# Side-chain changes in a nanobody against a DUF3572 family protein

The target was a DUF3572 family protein from an unclassified Thermopetrobacter. Its largely helical binding site combined a hydrophobic patch rich in leucine with charged arginine and glutamate side chains.

Target sequence: MGAGMKHKGMPDAEVSAALALRALEWLLRDDGRRERFMAMTGCGPEDLRAAAEAPWLLVAVLDYLLGDESLLLAFCADCDIAPDMPRLAHLRLTRS

Starting nanobody: EVQLVESGGGLVQAGGSLRLSCVASGITISGGVYAWYRQPPGNERDWVATIIGLHEEYADSVKGRFTVSRDNAKNTLYLQMNSLEPEDTATYYCWDMINNIWGQGTLVTVSS

Computed backbone of the complex, before any changes:
């Protein structure tokens, strides 16, 4: 426990939004991931330009990852993120 | 037509600083996702930094030395590079990640 990351509980809204933005960046960084994300979600460039300032699209990004476990785990490994954090961030962003 | 044009590269001594600029035209930078990449001589392009909204991410090799920012009024992205090392020598590119548009690059050479 002490040498690795400790899970500290539910992220707040700011941390959750930052994680979703990190996920969007990761998806866009790779040509294959970018193309599939846009195709599967129907999000075009104008929708994605709004994402940084629109909570609904941040939720959509996390929904997309949560629906594909191997992609989700690849994101977490690449970005050094605890595997349960995307689900917790999604939960935080969907509660009013 | 969307274009990105980098500038500010040049020759600098190790330990020095440079600020790179990326001027966008045909699109505004305030709502997009932009990154800086660099390509060292004879190597592949490496990620340097990304800016999206108020969120910034940095490669481990540049954390604490480089800062990405944007000036929406000038429609310009910046990369402030401090404490430069010879291994920072590369052609630096800005990238509009949403539209998949790259700039032409600006060469940075860091001498010992």

All structures and effects on binding described here were computed, and none was measured in a laboratory. Residues are numbered sequentially along each chain, without an antibody numbering scheme. Every mutation was in the binder, and each mutant was compared with its parent, the best design up to that point.

## Y34L, M97F and N99Y

According to the prediction, Y34L in CDR1 with M97F and N99Y in CDR3 made the binder worse at holding the target. Binder M97 had rested against target E25, L28 and R29, while the other two residues made only glancing contact. A rigid ring may have fitted less well than methionine, but the mutant could not be placed reliably.

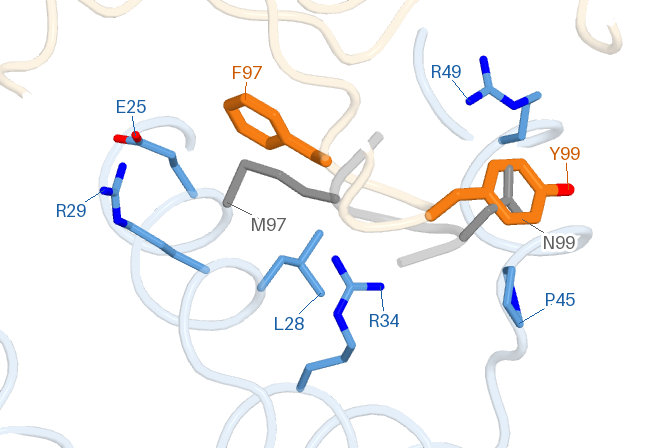
M97F and N99Y near target E25, L28, R29 and P45, with old side chains gray, new ones orange and target residues blue. Each close-up shows one of several predicted models, with close polar atoms joined by dashes; the text goes by what most predictions agree on, which may be fewer bonds.

## E57R and I98T

E57R in CDR2 and I98T in CDR3 probably left the nanobody binding far less tightly, as modelled. No dependable complex emerged, but the old contacts suggested two causes. Arginine would bring positive charge beside target R22, and threonine would offer less hydrophobic surface to target P45, L48 and R49.

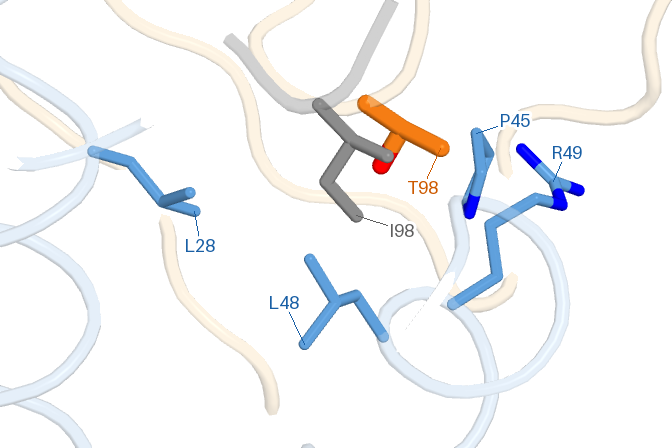
I98T, laid onto the parent's pose, beside target P45, L48 and R49.

## V33L, E57L and M97L

In the V33L, E57L and M97L mutant, predicted recognition of the target was poorer. Binder V33 and M97 had both met target L28, and binder E57 had lain against target R22. Leucine may have been the wrong shape somewhere, though the mutant's position was too uncertain to say where.

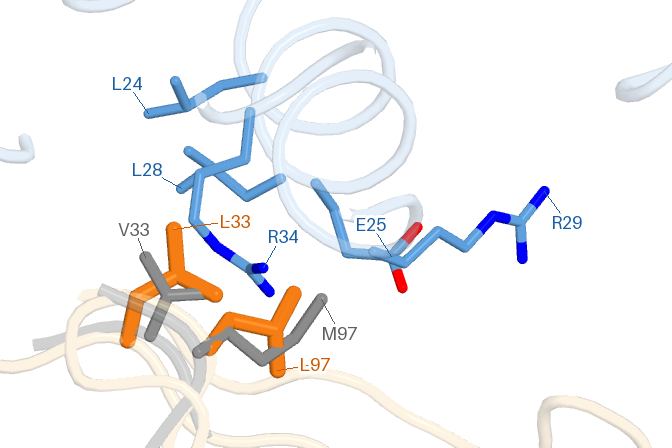
M97L and V33L near target L24, E25, L28 and R29.

## T28W and T50R

T28W in CDR1 and T50R in CDR2 were predicted to make the binder much worse at holding the target. Binder T28 had hydrogen-bonded to target R49, and binder T50 to target E25. The bulky replacements plausibly crowded these close polar contacts, although no trustworthy arrangement was found.

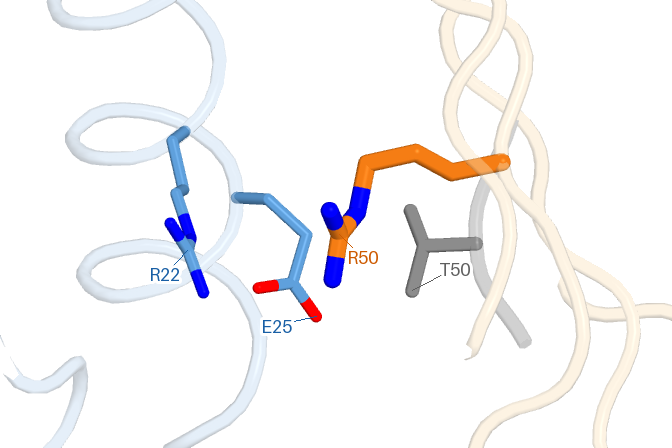
T50R beside target R22 and E25.

## I52Y and E57I

The CDR2 mutations I52Y and E57I were expected to leave the nanobody binding far more tightly. Where isoleucine had met target L21, tyrosine also reached target L24, A52, L57 and L58 and hydrogen-bonded to the backbone of target L48. Binder I57 kept the contact with target R22 and added A18 and L21. Together they seemed to cover the hydrophobic patch more fully, and this mutant became the parent.

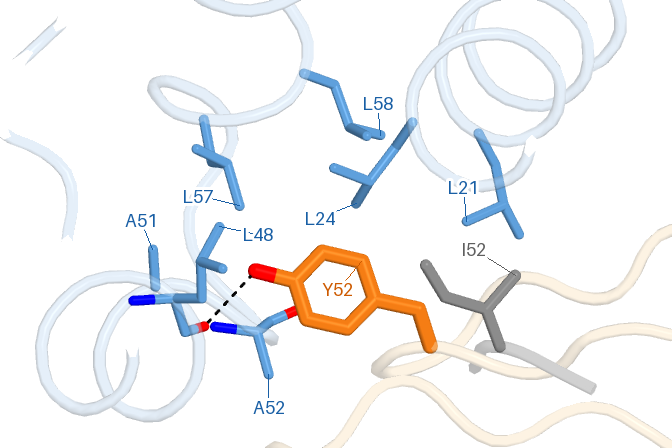
I52Y among target L21, L24, L48, A52, L57 and L58.

## V33M and A35T

With V33M and A35T in CDR1, computed recognition was better. Valine had touched target L28, whereas the longer, flexible methionine spanned target L24, E25 and L28, perhaps filling spare room. Binder T35 only brushed target E25, but its contribution was not isolated. Both mutations were carried forward.

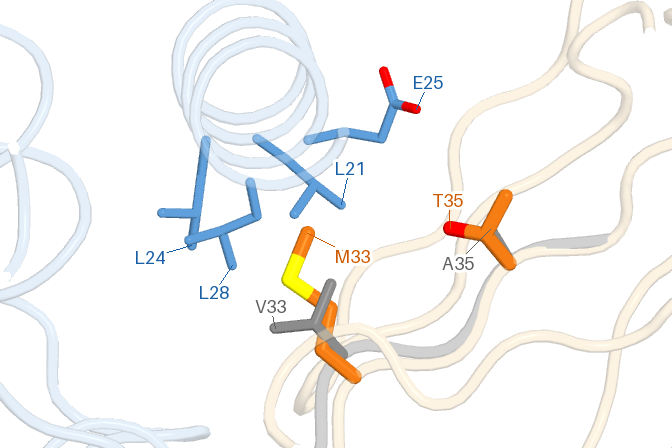
V33M and A35T near target L24, E25 and L28.

## G31W and L54R

According to the prediction, G31W in CDR1 and L54R in CDR2 greatly weakened the binder's hold. Tryptophan settled against target E53, which leucine had contacted and arginine scarcely reached. Binder I27 and T28 lost their contacts with target R49, suggesting that the added bulk displaced CDR1. New hydrogen bonds from CDR3 apparently did not compensate.

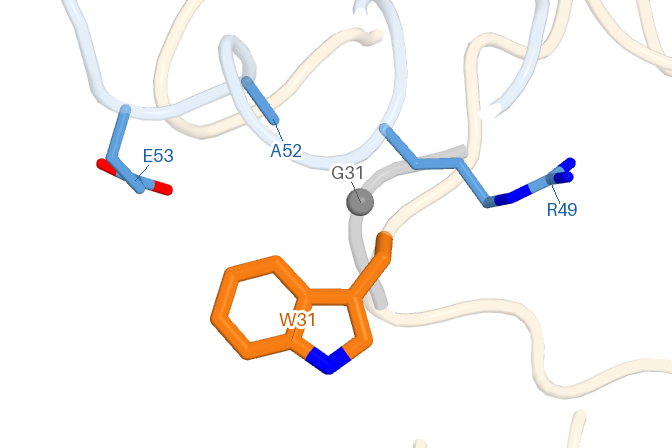
G31W beside target R49, A52 and E53.

## I27V, I57F and I98T

I27V, I57F and I98T probably left the modelled binding much looser. Binder I27 had leaned on target R49, binder I57 on target A18, L21 and R22, and binder I98 on target P45, L48 and R49. The mutant had no reliable placement, but another large setback involving I98T hinted that this position needed its hydrophobic side chain.

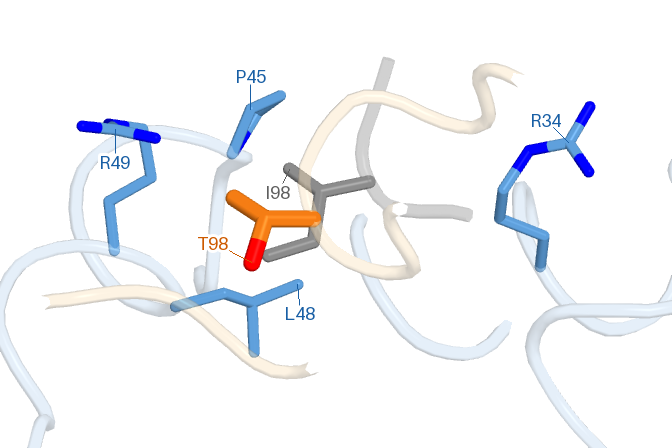
I98T near target R34, P45, L48 and R49.

## Y52F and E56L

In the Y52F and E56L mutant, predicted recognition was far poorer. Phenylalanine preserved the ring's contacts with target L21, L24, A52 and L57 but lacked the hydroxyl that bonded to the backbone of target L48. Binder residue 56 merely grazed target L21 before and after, so the missing hydrogen bond was the likelier cause.

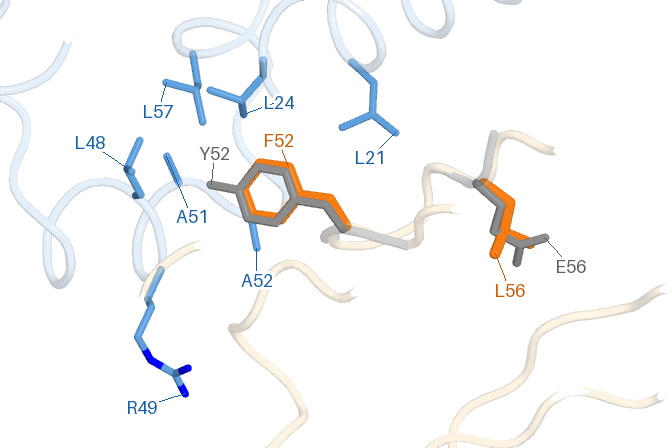
Y52F and E56L with target L21, L24, L48, A52 and L57.

## I27D, T28Q and W95Y

I27D and T28Q in CDR1, with W95Y in CDR3, were predicted to make the binder better at holding the target. Aspartate replaced simple packing against target R49 with a salt bridge, while glutamine retained only the backbone hydrogen bond to that arginine. Tyrosine traded tryptophan's contact with target R29 for a hydrogen bond to target R34. Polar partners may have suited these arginines, and all three mutations passed into the new parent.

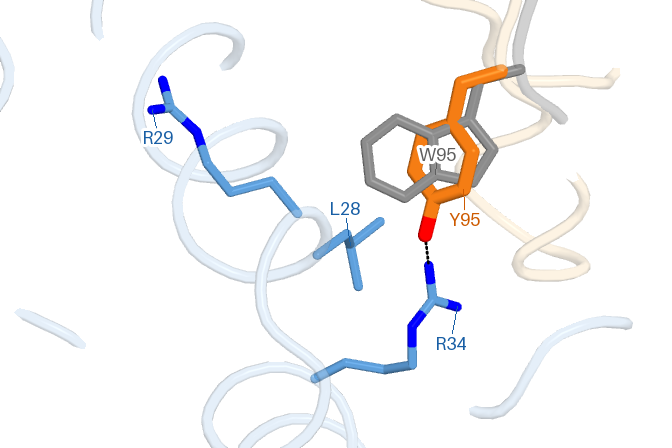
W95Y beside target L28, R29 and R34.

## Y52I, E56P and M97L

Y52I, E56P and M97L were expected to leave the nanobody binding less tightly. Binder L97 reproduced methionine's contacts, and residue 56 stayed off the interface. Isoleucine, however, lost tyrosine's hydrogen bond and its reach to target L48 and L57, which offered the most direct explanation.

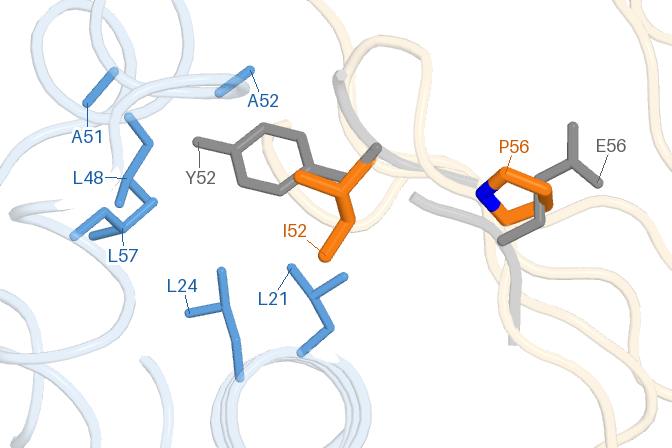
Y52I and E56P with target L21, L24, L48, A52 and L57.

## S30W, H55I and M97E

In the S30W, H55I and M97E mutant, computed recognition was essentially intact. Binder residue 30 moved from target R49 to E53, and binder residue 55 from target L58 to L21. Glutamate sat near the like charge of target E25 yet kept its contact with target L28 and its backbone bond to target R34. Gains and losses may have balanced, and the parent was retained.

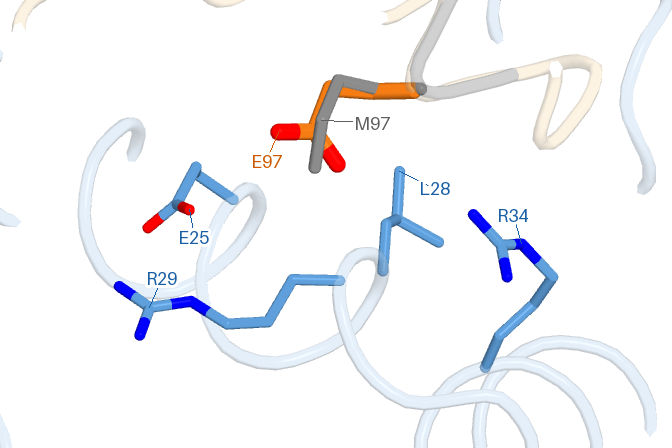
M97E near target E25, L28, R29 and R34.

## D27S, G31A and G32Y

According to the prediction, D27S, G31A and G32Y in CDR1 worsened the binder's hold. Tyrosine lay against target R49, but that arginine lost its salt bridge and its bonds to the backbone of binder Q28 and S30. Replacing both glycines may have restricted the loop's shape.

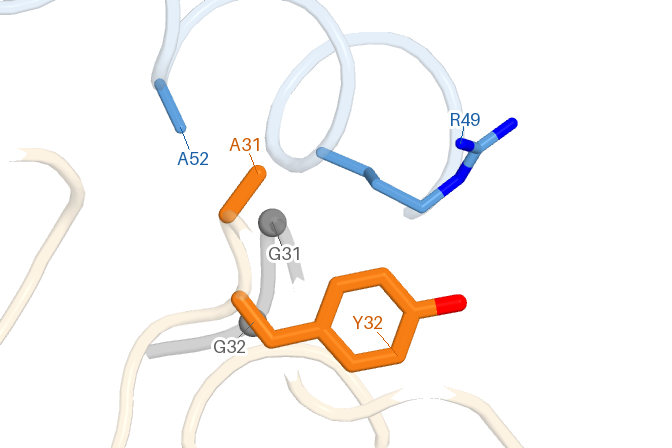
G31A and G32Y beside target R49 and A52.

## D27Y and G31D

D27Y and G31D probably left the modelled binding about as tight, and neither was kept. Binder Y27 made no lasting contact, and binder D31 only skimmed the target. Target R49 again lost its salt bridge and CDR1 backbone bonds, so these appeared dispensable, perhaps because binder N99 now hydrogen-bonded to it.

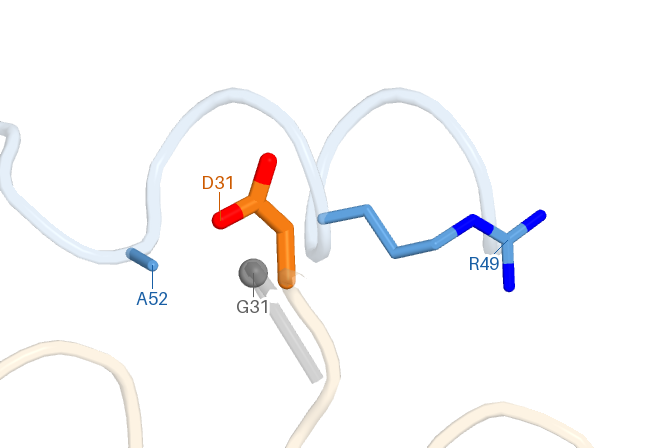
G31D beside target R49 and A52.

## T35P, Y95W and I98Y

With T35P, Y95W and I98Y, predicted recognition was much poorer. Tryptophan met target L28 and R29, and tyrosine still covered target P45, L48 and R49, but both positions lost their hydrogen bonds to target R34. Proline pressed against target E25 and may also have strained the binder's backbone.

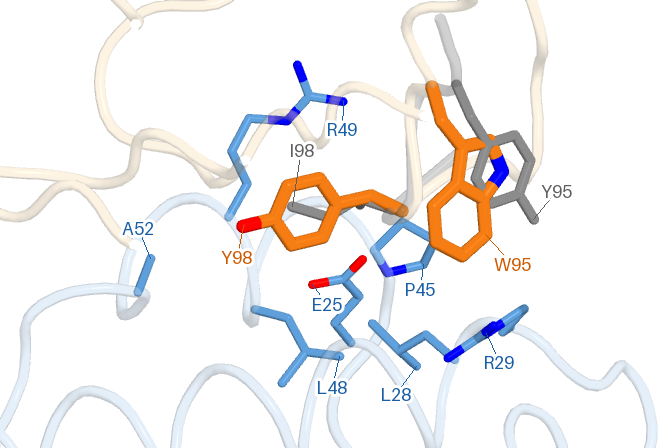
I98Y and Y95W with target L28, R29, P45, L48 and R49.

## G31S, M33I and I57V

G31S, M33I and I57V were predicted to make the binder no better or worse at holding the target. Serine contacted target R49, isoleucine met target L24 and L48, and valine kept target A18, L21 and R22 while losing M1. These branched hydrophobic residues seemed adequate substitutes, but the parent stayed.

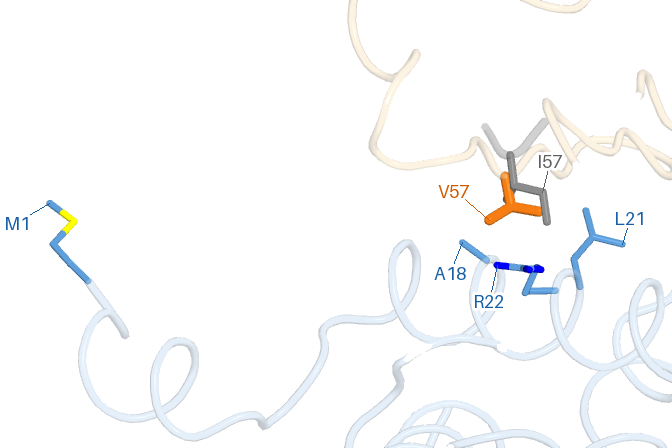
I57V near target M1, A18, L21 and R22.

## M33I, Y52L and I57V

M33I, Y52L and I57V were expected to leave the nanobody binding less tightly. Leucine kept target L21 and A52 but lost L24, L48 and L57, along with the hydrogen bond. Because M33I and I57V had been tolerated alongside G31S, Y52L was the likeliest cause.

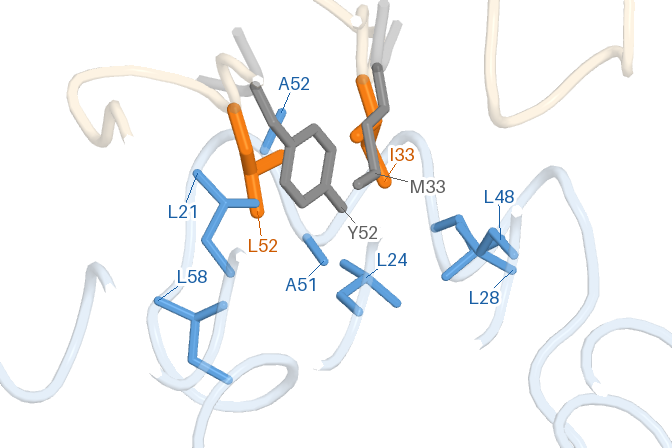
Y52L and M33I among target L21, L24, L48 and A52.

## The resulting design

The best design carried I27D, T28Q, V33M, A35T, I52Y, E57I and W95Y, and its predicted binding was far better than that of the starting nanobody.

Final sequence: EVQLVESGGGLVQAGGSLRLSCVASGDQISGGMYTWYRQPPGNERDWVATIYGLHEIYADSVKGRFTVSRDNAKNTLYLQMNSLEPEDTATYYCYDMINNIWGQGTLVTVSS

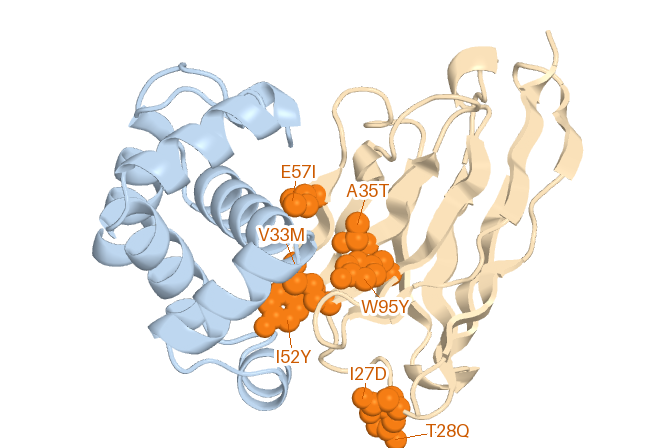
The final complex, with the target pale blue, the binder pale orange and side chains that differ from the start as orange spheres.

## What the predictions favored

The clearest preference was for tyrosine at binder position 52, with its ring on the leucine patch and its hydroxyl bonded to the backbone of target L48. Around it, the predictions favored hydrophobic binder residues: methionine or isoleucine at 33, isoleucine or valine at 57, and isoleucine at 98. Polar partners suited target R34 and R49, as binder Y95 and D27 illustrated, although the salt bridge was replaceable.

The predictions argued against replacing binder Y52 or I98, putting tryptophan at 28 or 31, or putting arginine at 50, 54 or 57. These changes always came with others, so each warning remained an inference.